# Questions for a Lysine-Rich Surface: A Minibinder Against a CYTH Domain

The target is a CYTH domain-containing protein from the Parcubacteria group.

Target sequence: MKREVEILVEIHEKKKKALQKLHELKFLGNKKTLDTYYYDPKRNELKPDPSGQLKQCLRIRDKDGESSIAYKVDRFDKKGVWLYSDEYETKVDDYKKIDEIFKKLGFKELIRIKNIKSTFTSKSYEIVLEDVKGLGLFMEVERHHVRRTENVSNVKKEILNWIQSLGIKVSLELTMGKPELMLRKKNKKDTD

Starting minibinder: NEDEIEELLKRLKNLLKMIIGIIEIMENNKDDDEDDKEWYQEILEEYIELFEEVLEELEEKMKQ

In silico complex, binder last:
Amino acid sequence: MKREVEILVEIHEKKKKALQKLHELKFLGNKKTLDTYYYDPKRNELKPDPSGQLKQCLRIRDKDGESSIAYKVDRFDKKGVWLYSDEYETKVDDYKKIDEIFKKLGFKELIRIKNIKSTFTSKSYEIVLEDVKGLGLFMEVERHHVRRTENVSNVKKEILNWIQSLGIKVSLELTMGKPELMLRKKNKKDTD
Amino acid sequence: NEDEIEELLKRLKNLLKMIIGIIEIMENNKDDDEDDKEWYQEILEEYIELFEEVLEELEEKMKQ
């Protein structure tokens, strides 16, 4: 029985410098995603809370022509650190019809996230370089074959050490996802 | 040496796959707006530039 443990960081270098390190790893492919997040004007659950956390989200994803709908509930500890997510996701044939249904039900677009993902592998790690239009450059690193008996905190430390060994300048582990970061950036730009 | 040449060839193969991958994204998204097309083009140019740098490095090693 296996589980997956992952780390998300922002890359604090120019893309070319990060690619100079990452292109040496085995390349598995590129994927483009278009994520559309929705909110309900009559309820606050699908909007960011006052701290900017999007604790629940309703999303349509188009991934290279394969579409899905997801409802996701993020769970946090008392310090605001993410714990896990409850996800309800299924494929749909035509995301544009789902968008029309949501709009007819009164949902509105919260944010769109356009992302080009480049996937690499090295030994037991999977590395996803994420170029997020209008936001920045991110890296998700996941270790495969995590046993249930392994301490998650120790696996995360192992992943962080591996990330640092790449010689790419990165942030600390992020506690917010890309939609929260994009909304924060958009609000900053509007007040400036 | 032959190990360095083999490593450079591996890197070029990866970069070629990356270039092909972004071209496929561009071909599959021809109806996207001009901002998105510029975004894809910038990514493609970065991959090509890196490919050319690695290719030049290979050519220098083969002269030695």

The site draws on helices, strands and loops of the target. Lysines crowd it: Lys15, Lys16, Lys32, Lys114 and Lys133. Between them lie greasier patches around Leu19, Phe27, Ile116 and Phe120, with His23 and Glu24 at one edge.

The binder is two helices joined by a loop. In the starting model, helix 1 lies near His23 and Phe27, while helix 2 sets acidic residues and Trp39 against the lysines and Ile116. Every structure here is modelled, and each stated effect on binding comes from a computed interface score, not from an experiment.

## Leu15 to His, Glu46 to Trp, Glu49 to Tyr

Q: Leu15 is on helix 1, Glu46 and Glu49 on helix 2. What happens when all three become aromatic or ring-bearing residues?

A: The variant underperforms in silico by a large margin, so the starting design stays. Before the change, binder Leu15 packs against target His23, and Glu46 forms a salt bridge with Lys15; Glu49 has little contact. Afterwards the model finds no trustworthy placement, so the new contacts can't be read. One likely factor is the loss of Glu46's negative charge beside Lys15, though the mutations came together.

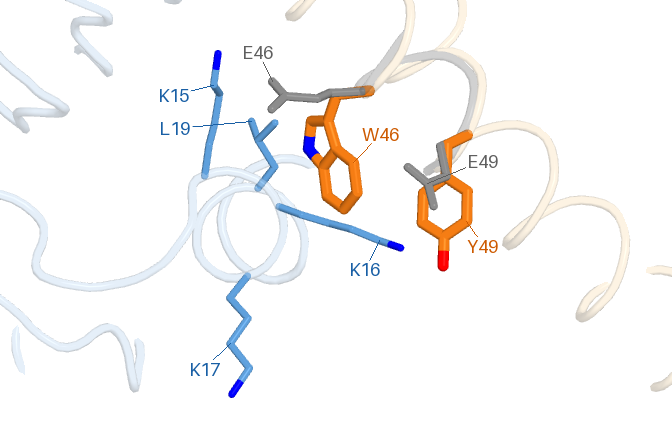
Glu46 to Trp and Glu49 to Tyr laid onto the earlier design's pose, with old side chains gray, new ones orange and the target's Lys15, Lys16, Lys17 and Leu19 blue. Dashes in these pictures mark polar contacts in a single prediction; the text follows the consensus of the predictions, so the two can differ.

## Asn29 to Met, Asp35 to Asn, Asp36 to Ser

Q: These mutations sit in the loop and at the start of helix 2. Can neutral side chains do the work here?

A: Predicted affinity falls steeply, and the starting design is kept. Asn29 had hydrogen-bonded to target Lys32; Met29 makes no steady contact. Asp36 had bridged Lys114 and Lys133, while Ser36 keeps only a hydrogen bond to Lys114. Residue 35 stays on the fringe near Lys133. Elsewhere, Asp32 loses its salt bridge with Lys32. Lost negative charge among lysines probably contributes, but the shares can't be separated.

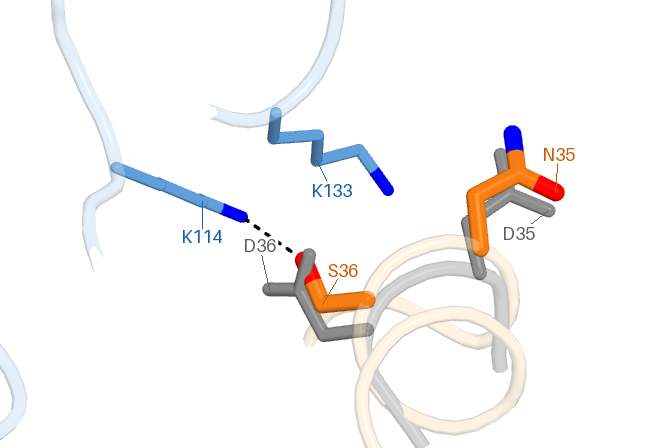
Asp36 to Ser and Asp35 to Asn, shown with target residues Lys114 and Lys133.

## Asp35 to Trp, Trp39 to Glu, Glu49 to Tyr

Q: Suppose the tryptophan moves, in effect, from position 39 to position 35, and Glu49 becomes Tyr. Is one aromatic placement as good as the other?

A: This variant is predicted to diminish binding, so the best design so far is still the start. Trp39 had packed across Lys114, Asn115, Ile116, Asp131 and Lys133. The new Trp35 covers most of that patch, but the whole pose shifts. Glu39 reaches Lys15 yet also sits near Asp131, a like charge that may count against it. Tyr49 finds no steady partner.

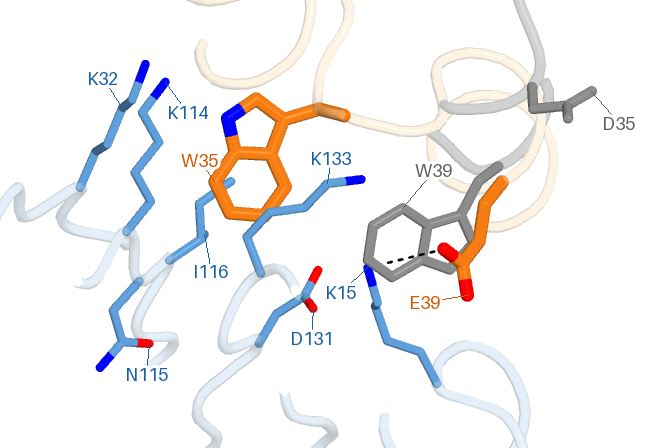
Trp39 to Glu and Asp35 to Trp, with the old binder laid onto the new pose and target residues Lys15, Lys32, Lys114, Asn115, Ile116, Asp131 and Lys133 drawn.

## Glu7 to Met, Asn14 to Met, Ile23 to Lys

Q: All three positions are on helix 1. What do two methionines and a lysine do?

A: The variant outperforms the start in silico and becomes the best design so far. Glu7 had sat close to target Glu24, like charge against like; Met7 instead packs on His23. Asn14 gives up hydrogen bonds to the backbone of His23 and Leu25, and Met14 packs on His23 and Phe120. Residue 23 has no steady target contact in either form. Removing the repulsion at position 7 may help, though no single mutation is isolated.

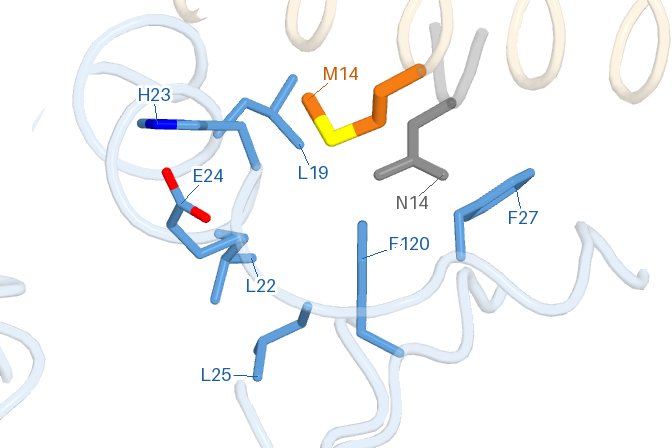
Asn14 to Met, with target residues Leu19, Leu22, His23, Glu24, Leu25, Phe27 and Phe120 drawn.

## Ile22 to Gln, Trp39 to Phe, Leu50 to Asp

Q: Two greasy residues turn polar or charged, and one aromatic shrinks. Which way does the prediction move?

A: Predicted affinity rises, and these mutations are carried forward with the earlier three. Phe39 still packs on Ile116 and Lys133, now with Asp131 in place of Lys114 and Asn115. Leu50 had touched Lys16 and Leu19; Asp50 keeps only Lys16, where its negative charge plausibly suits the lysine. Gln22 stays marginal, as Ile22 was. Tyr47 gains contact with Lys15, while Glu46 loses its salt bridge there.

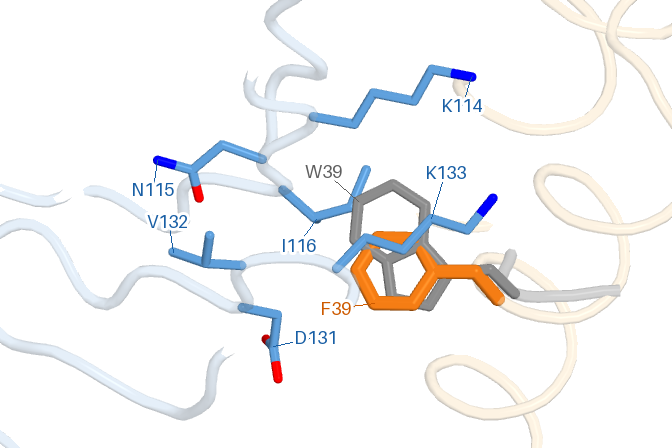
Trp39 to Phe, with target residues Lys114, Asn115, Ile116, Asp131, Val132 and Lys133 drawn.

## Met7 to His, Asp36 to Val, Tyr47 to Ala

Q: What if helix 1 gains a histidine while helix 2 gives up an acid and a tyrosine?

A: The variant is predicted to diminish binding severely, and the best design so far is unchanged. In that design, Met7 packs on His23, Asp36 bridges Lys114 and Lys133, and Tyr47 hydrogen-bonds to Lys15 and packs on Leu19. The new model gives no reliable pose to compare. Val36 cannot offer the charge that Asp36 did, which is a reasonable partial explanation.

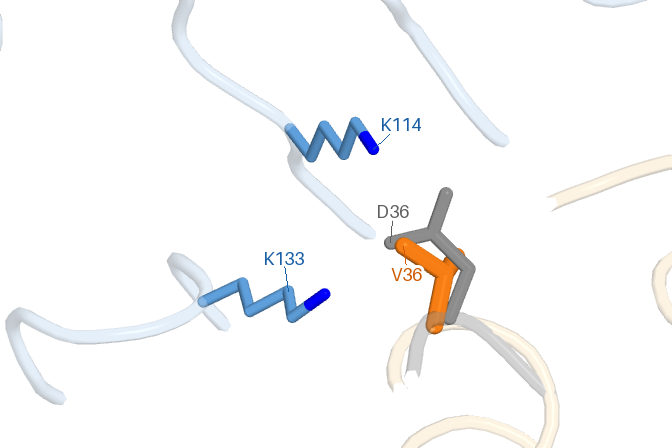
Asp36 to Val laid onto the earlier design's pose, with target residues Lys114 and Lys133 drawn.

## Met7 to Lys, Met14 to Asn, Gln22 to Met

Q: Here Asn returns at position 14, while positions 7 and 22 take new residues. Does helix 1 notice?

A: Hardly: the prediction is about level, and the best design so far stays. Lys7 loses Met7's packing on His23. Asn14 swaps contact with His23 and Phe120 for Phe27 and a hydrogen bond to the backbone of Leu25. Residue 22 remains marginal. Asn14's polar contact may make up for lost greasy packing, so Met14 looks useful at most, not essential.

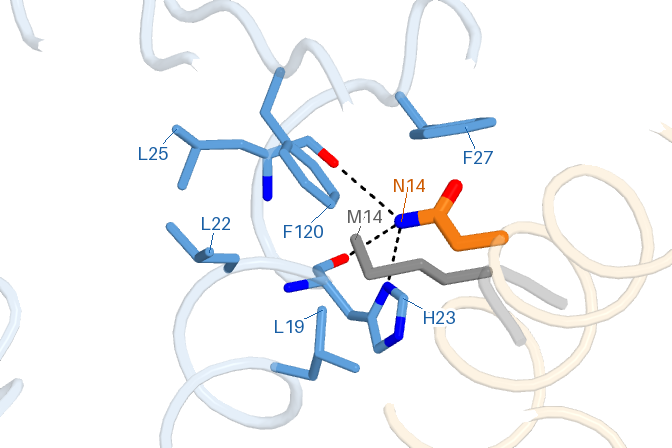
Met14 to Asn, with target residues Leu19, Leu22, His23, Leu25, Phe27 and Phe120 drawn.

## Gln22 to Met, Lys37 to Gln, Phe39 to Trp

Q: Trp returns at position 39, with two further mutations. Is the larger ring preferred?

A: The variant performs about the same in silico, and the best design so far holds. Trp39 regains Lys114 and Asn115 but gives up Asp131; both rings pack on Ile116 and Lys133. Met22 is as marginal as Gln22, and residue 37 has no steady target contact either way. The likely reading is that either aromatic serves at position 39.

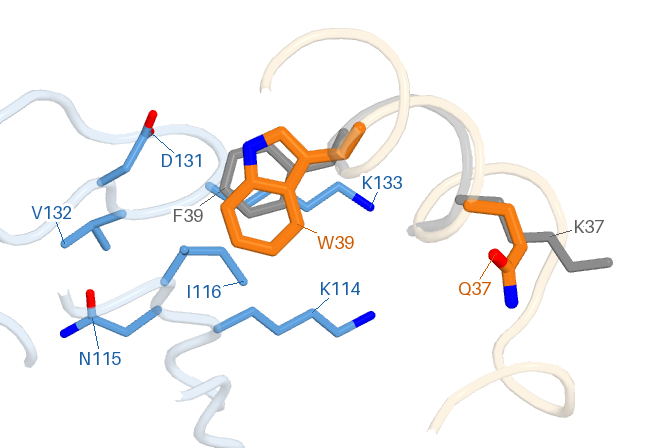
Phe39 to Trp and Lys37 to Gln, with target residues Lys114, Asn115, Ile116, Asp131, Val132 and Lys133 drawn.

## Arg11 to Leu, Gly21 to Ser, Ile43 to Val

Q: An arginine turns greasy, a glycine gains a hydroxyl, and an isoleucine is trimmed. What is the sum?

A: The sum is predicted to boost binding, and the variant becomes the best design so far. Arg11 had packed on Gln20 and His23; Leu11 packs on Leu19 and Gln20, a sensible greasy match for Leu19. Ser21 packs on Phe27 and Asn30 and hydrogen-bonds to the backbone of Asn30, which Gly21 barely met. Val43 keeps Ile116 but loses Asp131. Credit belongs to the set, not to one member.

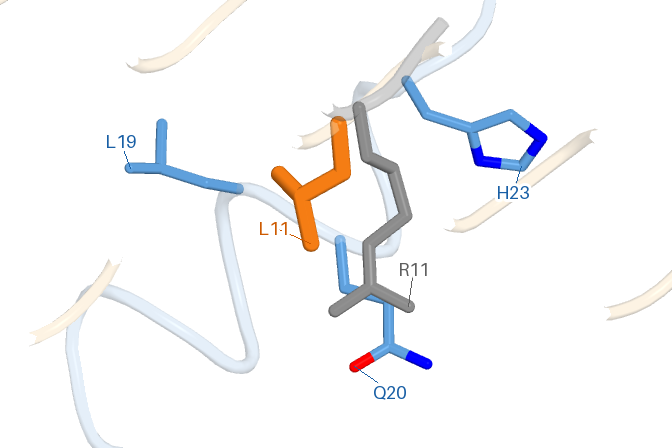
Arg11 to Leu, with target residues Leu19, Gln20 and His23 drawn.

## Met14 to Leu, Tyr40 to Arg, Asp50 to Phe

Q: Position 14 stays greasy, but Tyr40 becomes positive and Asp50 aromatic. Does the interface adapt?

A: It underperforms badly in silico, leaving the best design so far in place. There, Met14 packs on His23 and Phe120, Tyr40 on Lys32 and Ile116, and Asp50 on Lys16. The variant's placement is too uncertain to interpret. Arg40 would bring positive charge towards Lys32, a probable handicap, but its effect is not isolated.

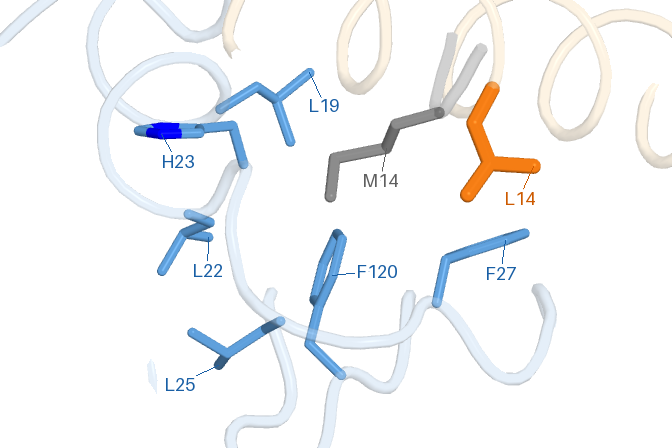
Met14 to Leu laid onto the earlier design's pose, with target residues Leu19, Leu22, His23, Leu25, Phe27 and Phe120 drawn.

## Leu15 to Gln, Lys17 to Trp, Asn29 to Tyr

Q: What follows when a leucine turns polar and two polar residues become large aromatics?

A: Predicted affinity drops heavily, and the best design so far remains. Leu15 had only brushed Leu19, Lys17 packed on Phe27, and Asn29 both packed on and hydrogen-bonded to Lys32. No dependable pose replaces them. Tyr29 is much bulkier than Asn29, which may be a poor fit in the loop; the contacts alone do not settle the cause.

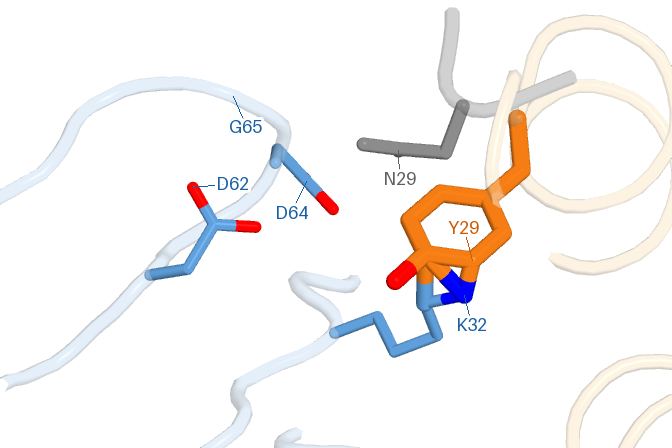
Asn29 to Tyr, with target residues Lys32, Asp62, Asp64 and Gly65 drawn.

## Met7 to Tyr, Asp32 to Gln, Glu57 to Tyr

Q: Two acids become neutral while Met7 becomes aromatic. Are those acids replaceable?

A: The variant ranks far below the best design so far, which is retained. Asp32 had a salt bridge with Lys32, despite target Asp62 nearby, and Glu57 had one with Lys16. Met7 had packed on Gln20 and His23. The model no longer commits to a binding position. Losing two negative charges that face lysines is a fair suspect, with Tyr7's part unknown.

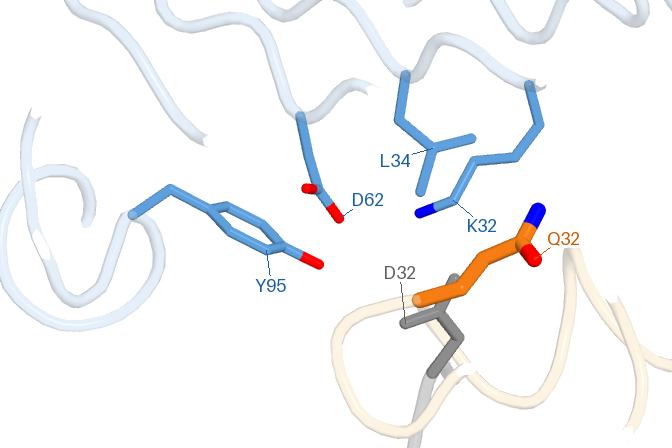
Asp32 to Gln laid onto the earlier design's pose, with target residues Lys32, Leu34, Asp62 and Tyr95 drawn.

## Ser21 to Pro, Glu53 to Leu, Glu57 to Arg

Q: A proline enters helix 1, and two acids leave the far end of helix 2. Can the binder absorb this?

A: In silico it underperforms by a wide margin, so nothing is carried forward. Ser21 had hydrogen-bonded to the backbone of Asn30, and Glu53 and Glu57 had each bridged Lys16. No firm pose emerges afterwards. Proline commonly disrupts helices and lacks serine's hydroxyl, a likely but unisolated cause.

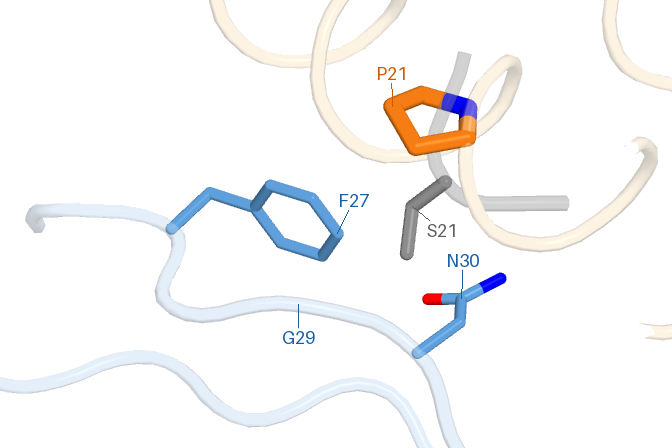
Ser21 to Pro laid onto the earlier design's pose, with target residues Phe27, Gly29 and Asn30 drawn.

## Lys17 to Asn, Tyr40 to Phe, Glu53 to Lys

Q: Tyr40 loses its hydroxyl, Glu53 reverses charge, and Lys17 shortens. How much changes?

A: Very little: predicted binding is about equal, and the best design so far stays. Asn17 still packs on Phe27. Phe40 keeps Lys32 and Ile116 and adds Leu34, so the aromatic ring probably matters more than the hydroxyl. Lys53 swaps a salt bridge with Lys16 for mere packing, yet the set as a whole tolerates it.

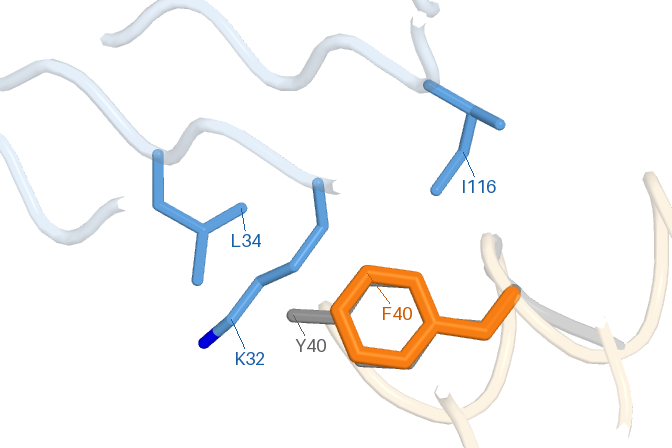
Tyr40 to Phe, with target residues Lys32, Leu34 and Ile116 drawn.

## Asp36 to Gly, Glu46 to Lys, Tyr47 to Leu

Q: Three neighbouring parts of helix 2 change at once. What becomes of their contacts?

A: The variant is predicted to weaken binding greatly, and the best design so far is kept. Asp36 had bridged Arg112 and Lys114, Glu46 had bridged Lys15, and Tyr47 had hydrogen-bonded to Asn30 and Ser118. Their replacements have no reliable placement. Reversing charge beside Lys15 is a likely problem, though Glu46 also sat near Asp131.

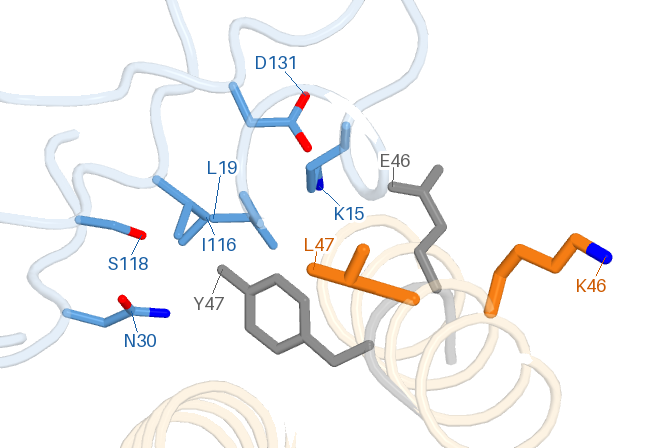
Tyr47 to Leu and Glu46 to Lys laid onto the earlier design's pose, with target residues Lys15, Leu19, Asn30, Ile116, Ser118 and Asp131 drawn.

## The overall best design

The best design overall is the variant that brought in Leu11, Ser21 and Val43, on top of Met7, Met14, Lys23, Gln22, Phe39 and Asp50. It is predicted to bind far better than the start.

Final sequence: NEDEIEMLLKLLKMLLKMIISQKEIMENNKDDDEDDKEFYQEVLEEYIEDFEEVLEELEEKMKQ

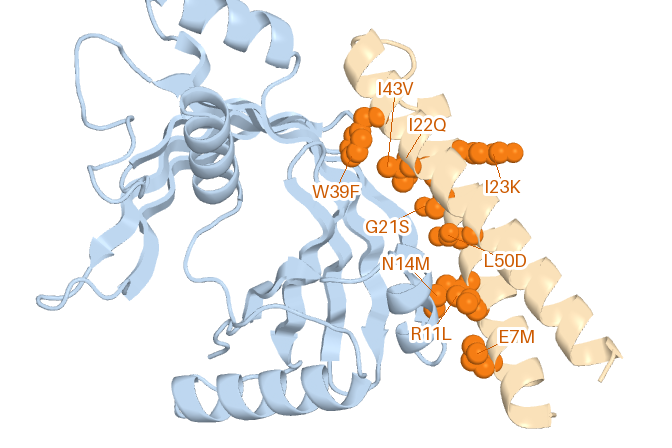
The whole final complex, with the target pale blue, the binder pale orange and the side chains that differ from the start as orange spheres.

## What this target wants from a binder

The predictions favor a helix 2 that is acidic where it meets lysines. Asp36 and Glu46 are the clearest cases: every replacement tried came in a losing set. Asp32 near Lys32 and Glu57 near Lys16 point the same way on thinner evidence. Glu53 seems more negotiable, since one set with Lys53 broke even.

Between the acids, the predictions favor an aromatic ring at 39, Phe or Trp, against Ile116 and Lys133, and one at 40, Tyr or Phe, against Lys32 and Ile116. Tyr47 is best left alone, as both Ala and Leu appeared in losing sets. In the loop, so is Asn29, beside Lys32.

Helix 1 favors medium-sized greasy side chains near Leu19 and His23, such as Leu11 and Met7, and a small hydroxyl at 21 to meet Asn30. Positions 7 and 14 have some freedom: Lys7 and Asn14 together cost little.

What to avoid is positive charge facing the lysines at 40 or 46, negative charge at 39 near Asp131, and proline at 21. Because mutations always came in groups, these are leanings, not proofs.